Mutations in a minibinder designed against a bacterial DOT1 domain-containing protein

The target was a bacterial DOT1 domain-containing protein, possibly a single domain of a longer chain. Its binding site spanned an arginine-rich helix near the N-terminus, a second helix and a strand near the C-terminus.

Target sequence: MSPNRSLLQPGAATHARNRDFAKISRYYRSFYRDMRQNAVLPYRLTALGAWATSRAPHVYAFFRTLDLGRNRLFIDLGSGDGIVACIAALFTRAVGIEVDLDLCGAARKAARIAGISTRVEFICADYLDLRISRADCLYIYPDKPIARLERLLGGWRGSLLVNGPHLPPEEFAAVRRLRCGRETLTVYRRPL

Starting binder, 63 residues: MNEILKDLTPEELEEAYKKFKKKIDELPITEEEDGKTKIYNPPEDLIFELFVLFVEEYYEEEE

Computed backbone of the complex, before any changes:
């Protein structure tokens, strides 16, 4: 977030990260294209694929702007096919938690093909059953109120990243609100 | 890599760029703070990588 590390050149790590992001993006583009062409679940999978592909640059921009690499452990709560957690893995150690076994398997394959399987792990489970408070950064794109998550976290003092403006947590305060096109990512922390 | 760019005509590149520009115009991150808008622009090397990805996607379905 600091605007000026100054330096005469961008770091070699920044260029490598952009290339790794491109690799992840190419994999998911092909993955979603194959799902559309096979029409196994034409509406639902097609909609997810189109949405996920167009969001990848926005997610990457969000994580760059937040300087996610300052975190020690990032967990995506409900990671789906893994695209968000794979992008987060370019910045810090990442875990994706997903109840659907097939999606979790697809995420593991994505990490393997993108060459980042040592930086991201996927767990097939309900995150309400896991000790997620070990992370200093949690990410969720909620489809319902997250009161149960808030109770599970108790006095946890990490950063809770919530995609979308419609389901804010009740017991956390927004400390940053970022926009990228139509997408919103809000950083929440428990008040002091 | 950039092999797909070598196979495109100038007209195809210009067409792709027009569509890409609409997407890239939405990519800067904005943040409201105390009534002021902060803008975080993507660096040029990222924009180039995104353009290559866009061109690959835009024309691969024509294969």
């Amino acid at each position: 977030m600091s605007p000026n590390r100054s330096l005469l050149q961008p770091g070699a790590a920044t260029h490598a990260r952009n290339r790794d992001f491109a690799k992840i993006s190419r994999y998911y583009r092909s993955f979603y294209r194959d799902m559309r062409q096979n029409a196994v679940l034409p509406y639902r999978l097609t909609a997810l694929g189109a949405w996920a592909t167009s969001r990848a640059p926005h997610v990457y921009a969000f994580f760059r702007t937040l300087d996610l690499g300052r975190n020690r452990l990032f967990i995506d709560l409900g990671s789906g096919d893994g695209i968000v957690a794979c992008i987060a893995a370019l910045f810090t150690r990442a875990v994706g938690i997903e109840v659907d076994l097939d999606l979790c398997g697809a995420a593991r394959k994505a990490a393997r093909i993108a060459g980042i399987s040592t930086r991201v792990e996927f767990i097939c489970a309900d995150y309400l059953d896991l000790r997620i408070s070990r992370a200093d950064c949690l990410y969720i794109y909620p489809d319902k109120p997250i009161a149960r998550l808030e109770r599970l976290l108790g006095g946890w003092r990490g950063s809770l990243l919530v995609n979308g403006p419609h389901l804010p947590p009740e017991e956390f305060a927004a400390v940053r609100r970022l926009r990228c096109g139509r997408e919103t990512l809000t950083v929440y922390r428990r008040p002091l | 890599m950039n092999e797909i760019l070598k196979d495109l005509t100038p007209e195809e590149l210009e067409e792709a760029y027009k569509k890409f520009k609409k997407k890239i115009d939405e990519l800067p991150i904005t943040e409201e703070e105390d009534g002021k808008t902060k803008i975080y622009n993507p660096p040029e090397d990222l924009i180039f990588e995104l353009f290559v990805l866009f061109v690959e996607e835009y024309y691969e379905e024509e294969e």

The binder met this site mainly with its third helix, two strands and adjoining loops. All structures and binding changes were computed, reflecting how a structure prediction model judged each interface, and none was measured. Every mutation was in the binder. Each candidate was built on and compared with the reference, the best design up to that point.

(1) Glu56Asp and Glu57Tyr altered the third helix, where Glu56 formed salt bridges with target Arg26 and Arg29, and Glu57 lay against Arg29. Predicted affinity fell sharply. Asp56 kept both salt bridges but no longer packed against Arg26, Tyr57 still touched Arg29, and binder Leu27 left target His58. Shorter reach and one fewer negative charge may have suited this basic patch poorly.

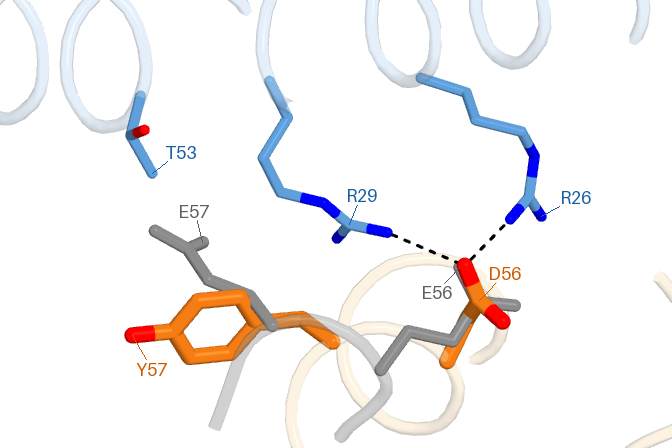
Glu56Asp and Glu57Tyr near target Arg26 and Arg29, with old side chains gray, new ones orange and target residues blue. Dashes in these pictures mark polar contacts in a single prediction; a bond that most other predictions lack is treated as absent in the text.

(2) Glu56Gln and Glu57Gln replaced the same arginine-facing glutamates with neutral amides of similar size. The candidate was predicted to bind worse. Gln56 made a hydrogen bond to target Arg26 in place of two salt bridges, Gln57 stayed against Arg29, and binder Leu53 lost target Ser25. Because side-chain length was preserved, the missing charge was a likely cause.

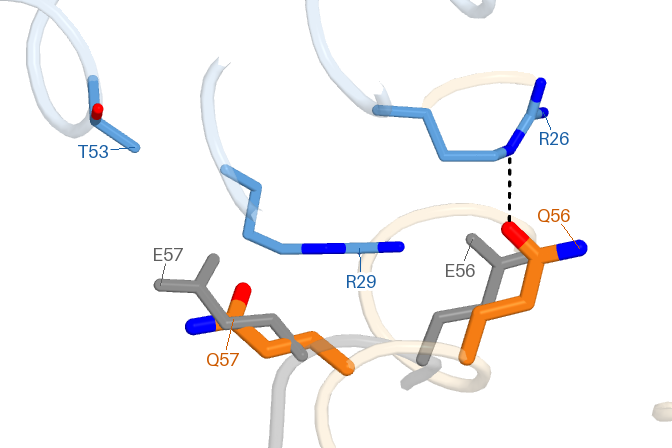
Glu56Gln and Glu57Gln beside target Arg26 and Arg29.

(3) Glu44Pro and Leu46Glu lay at the start of the third helix. Glu44 had no lasting contact, while Leu46 rested on target Asn18 and Tyr60. Computed binding went up, and this candidate became the reference. Glu46 kept Tyr60 and added packing and a salt bridge with target Arg64. Binder Glu49 gained target Ala22, although Leu27 lost target Pro57 and His58. The new charge pair may have helped, as may Pro44, which made no contact but could have stabilized the helix's first turn.

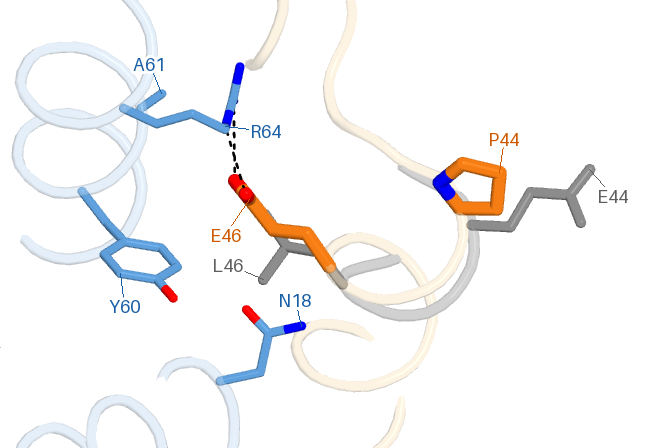
Glu44Pro and Leu46Glu with target Asn18, Tyr60 and Arg64.

(4) Glu26Asp changed a loop residue whose backbone hydrogen-bonded to that of target Gly181, and Glu49Thr changed a helix residue touching target Asn18 and Ala22. The pair was predicted to boost binding and was carried forward into a new reference. Asp26 kept the bond and also packed against Gly181, Thr49 touched only Asn18, and binder Leu27 regained target Pro57. The shorter side chains perhaps allowed a closer fit, though their contributions could not be separated.

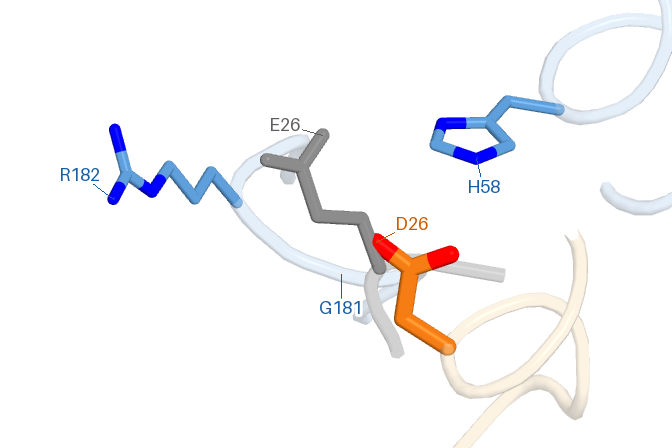
Glu26Asp near target His58, Gly181 and Arg182.

(5) Ile29Val and Thr30Ile lay in the first strand. Ile29 nestled among target Ala61, Phe62, Thr65, Leu178 and Cys180, and Thr30 shared a backbone hydrogen bond with target Arg179. Computed binding went down steeply, and the binder could no longer be placed reliably. Valine may have underfilled the largely nonpolar pocket, or losing the threonine hydroxyl may have unsettled the strand.

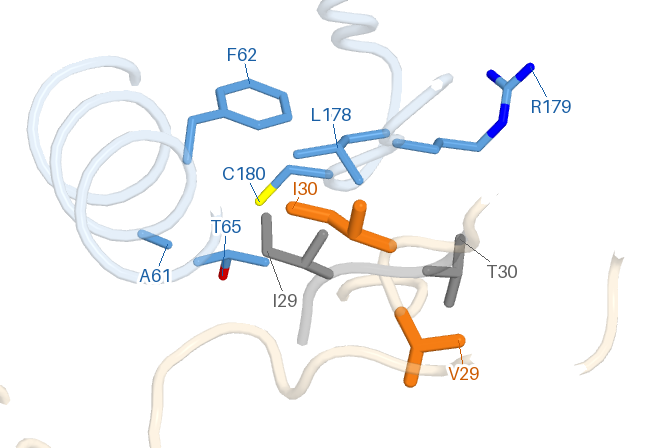
Ile29Val and Thr30Ile, overlaid on the earlier pose, with target Phe62, Leu178, Arg179 and Cys180.

(6) Lys23Phe, at a second-helix position with no lasting contact, accompanied Thr30Ile at the residue paired with target Arg179. The candidate was predicted to bind far worse, and its position on the target was uncertain. Sharing Thr30Ile with candidate 5 cast suspicion on that mutation. Isoleucine suits strands and can make the same backbone bond, so threonine's small polar side chain may have mattered.

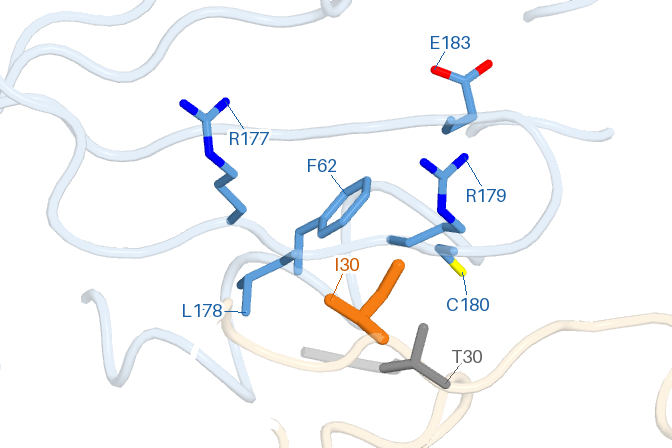
Thr30Ile, overlaid on the earlier pose, near target Arg177, Leu178 and Arg179.

(7) Thr49His and Glu56Trp put rings where Thr49 touched target Asn18 and Glu56 bridged target Arg26 and Arg29. Predicted affinity fell. His49 kept the Asn18 contact, but Trp56 merely packed against Arg26. Binder Glu57 gained a salt bridge to Arg29, while Leu53 lost its backbone hydrogen bond to that arginine. The one new bridge apparently did not make up for the two removed.

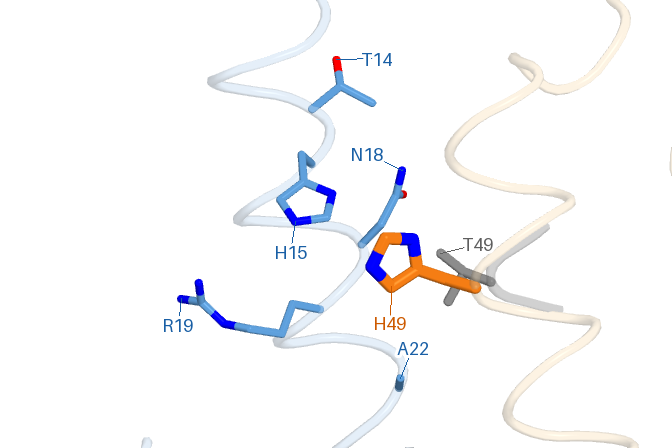
Thr49His near target His15, Asn18 and Ala22.

(8) Glu61Ala and Glu63Gln removed two C-terminal charges, neither in regular contact with the target. Computed binding was essentially unchanged, and the mutations were not kept. The new residues also stayed clear, suggesting that negative charge mattered little away from the target's arginines.

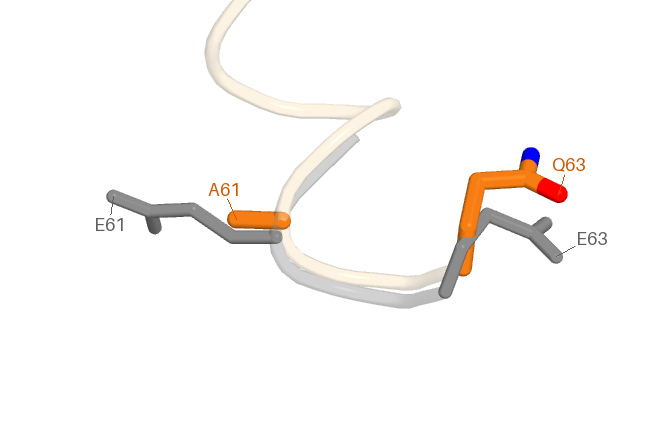
Glu61Ala and Glu63Gln, with no target residue close enough to be drawn.

(9) Leu5Ala changed a first-helix residue off the interface, and Leu27Tyr changed a loop residue lying against target Pro57 and His58. Predicted affinity held about level, so the reference stood. Ala5 made no contact. Tyr27 kept both neighbors, reached target Ala61 and Cys180, and hydrogen-bonded to the Pro57 backbone. The site evidently had room for a ring, but the added contacts brought no clear gain.

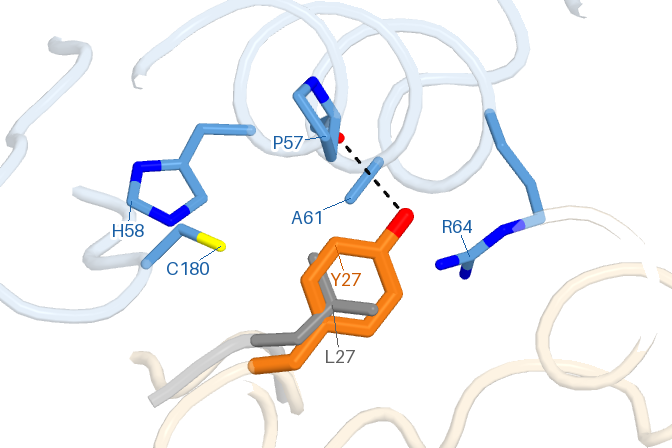
Leu27Tyr among target Pro57, His58, Ala61 and Cys180.

(10) Asn2Asp and Phe48Val affected the N-terminus and third helix, at positions without persistent target contacts. The candidate was predicted to bind about as well as the reference and was set aside. Neither replacement engaged the target, which probably explained the tolerance.

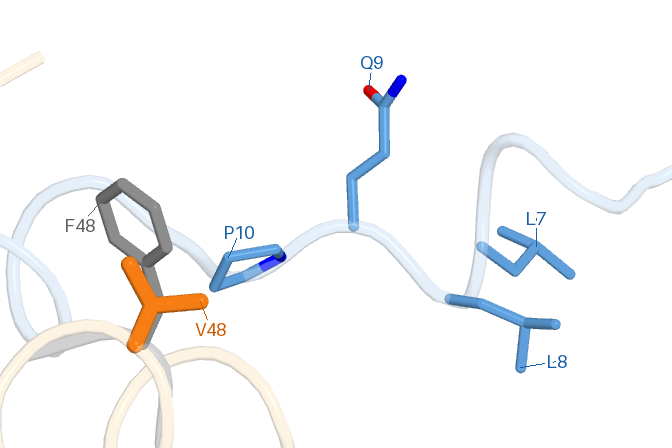
Phe48Val with target Leu7, Leu8, Gln9 and Pro10.

(11) Thr30Asp changed the strand residue bonded to the backbone of target Arg179, and Leu50Ile changed a helix residue resting on target Phe21 and Pro57. The mutations were predicted to diminish binding greatly, leaving no dependable model of the complex. Aspartate generally favors strands less than threonine does, and β-branched isoleucine favors helices less than leucine does, so either could have disturbed its part of the interface.

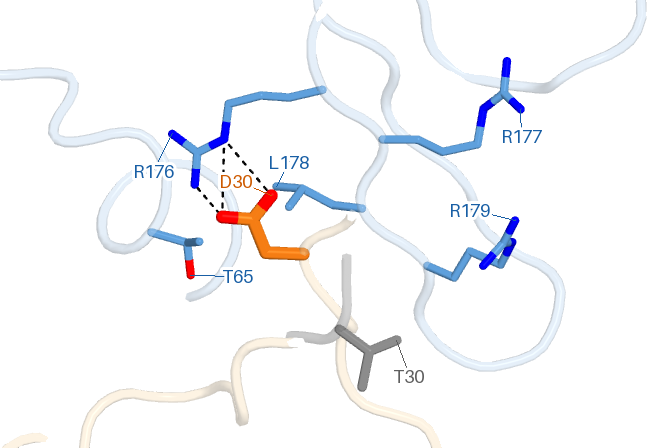
Thr30Asp near target Arg176, Arg177, Leu178 and Arg179.

(12) Asn2Gln and Leu13Val were conservative changes at the N-terminus and in the second helix, where neither original residue regularly met the target. Computed binding barely moved, and neither was retained. Gln2 only grazed target Arg26 and Val13 made no contact, consistent with both being peripheral.

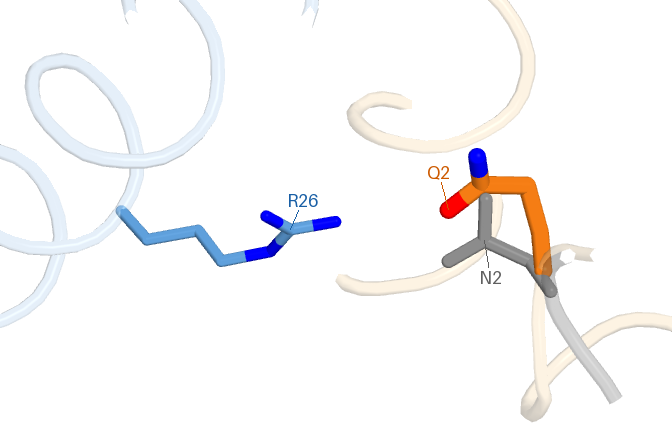
Asn2Gln beside target Arg26.

(13) Leu27Trp enlarged the residue against target Pro57 and His58, while Thr30Gly removed the side chain from the residue paired with target Arg179. Predicted affinity fell heavily, and no well-defined binding arrangement emerged. Glycine may have loosened the strand, in keeping with the sensitivity of other position 30 variants. Tyrosine had fitted at position 27, but crowding by the larger tryptophan remained possible.

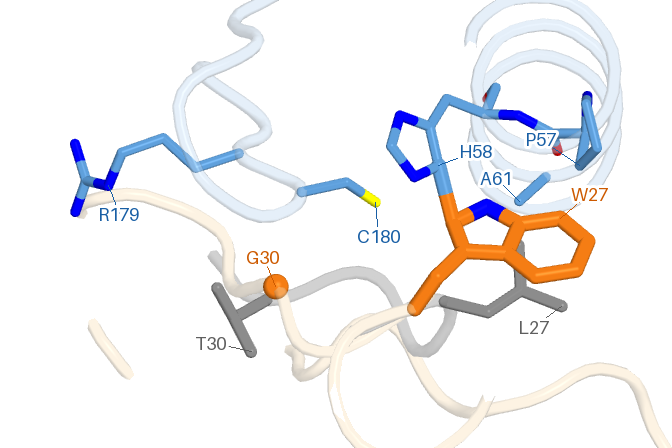
Leu27Trp and Thr30Gly with target Pro57, His58, Arg179 and Cys180.

(14) Ile29Asn and Glu32Gln altered the first strand, where Ile29 filled the pocket around target Phe62 and Leu178, and Glu32 only brushed target Arg177. Computed binding went far down, and the model could not settle on a placement. A polar amide in a nonpolar pocket was the likelier cause. As with valine in candidate 5, the replacement offered less hydrophobic surface than isoleucine.

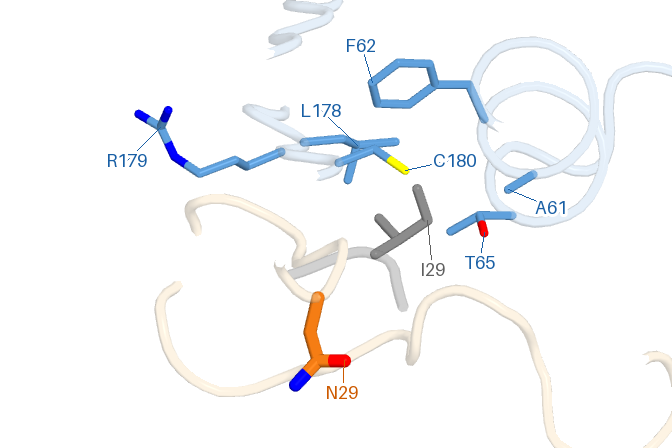
Ile29Asn, overlaid on the earlier pose, among target Ala61, Phe62, Thr65, Leu178 and Cys180.

(15) Tyr40Ser and Pro43Phe changed the second strand and following loop. Tyr40 lay against target Thr65 and hydrogen-bonded to Arg176, while Pro43 touched target Arg64. The candidate was predicted to bind much worse. Ser40 scarcely reached Thr65 and lost Arg176, and Phe43 packed on target Pro57, Tyr60 and Ala61. Binder Glu32 gained a backbone bond to target Arg177, but Asp45 lost its hydrogen bond to target Asn18. These contacts suggested a shifted fit that did not compensate for losing tyrosine's reach or proline's rigidity.

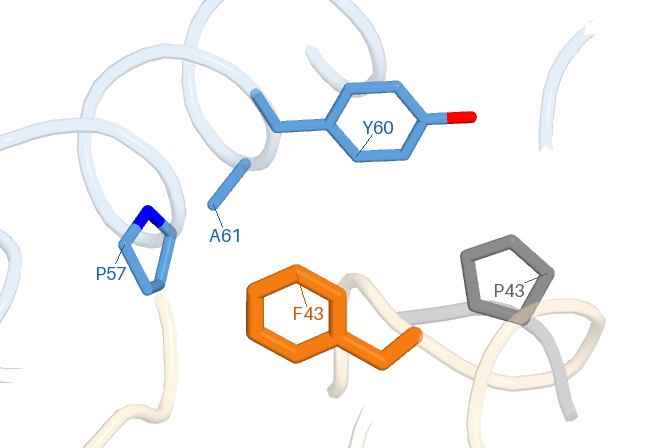
Pro43Phe near target Pro57, Tyr60 and Ala61, with the old binder overlaid on the new pose.

(16) Leu27Gly removed the side chain against target Pro57 and His58, and Glu60Tyr replaced a salt-bridge partner of target Arg33. Together they were predicted to diminish binding. Gly27 only skimmed target Cys180, Tyr60 of the binder found no stable partner, and binder Leu50 lost target Phe21. Reduced packing, a looser loop or the missing charge pair could each have contributed.

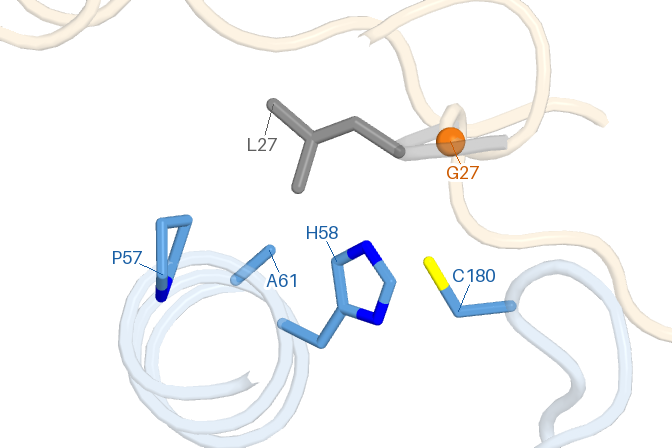
Leu27Gly with target Pro57, His58, Ala61 and Cys180.

(17) Pro42Glu changed a loop residue at the fringe of target Arg64, and Glu56Gln neutralized the partner of target Arg26 and Arg29. Predicted affinity fell markedly. Glu42 formed a salt bridge with Arg64, but Gln56 made only a hydrogen bond to Arg26. Binder Leu53 lost its contacts with Arg26 and Arg29, and Asp45 lost target Asn18. The third helix seemed less well seated, perhaps through losing both the charge at position 56 and the loop's proline.

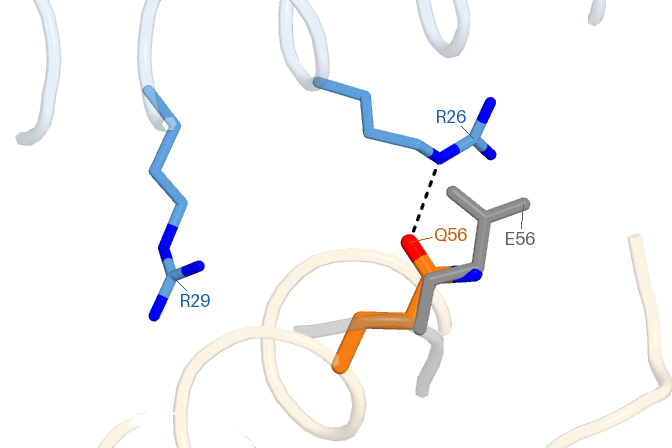
Glu56Gln beside target Arg26 and Arg29.

The best design overall was candidate 4, carrying Glu26Asp, Glu44Pro, Leu46Glu and Glu49Thr. Its interface was modelled with confidence, and it was predicted to bind better than the starting design.

Final sequence: MNEILKDLTPEELEEAYKKFKKKIDDLPITEEEDGKTKIYNPPPDEIFTLFVLFVEEYYEEEE

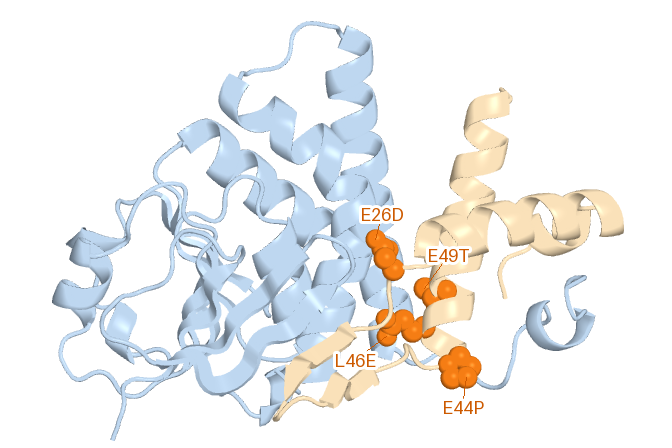
The final complex, with the target pale blue, the binder pale orange and side chains that differ from the start as orange spheres.

Although mutations were only tested in pairs, the predictions favored a strand anchored by binder Ile29 in the nonpolar pocket around target Phe62 and Leu178, with Thr30 paired to target Arg179. Every candidate that changed either residue lost a reliable placement. Nearby, the favored design had Asp26 against target Gly181, a sizable side chain at position 27 (leucine or tyrosine), and Glu31 and Tyr40 engaging target Arg176.

Along the third helix, the predictions favored glutamates facing the target's arginines: Glu46 at Arg64, Glu56 at Arg26 and Arg29, and Glu60 at Arg33. Between them, binder Leu50 and Leu53 supplied nonpolar packing around target Phe21, while Asp45 and the small Thr49 met target Asn18. Changes to avoid were shrinking or polarizing position 29, replacing Thr30, and shortening or neutralizing Glu56. Candidates that removed Tyr40, Pro42 or Pro43 also fared poorly, and added contacts alone did not ensure higher predicted affinity.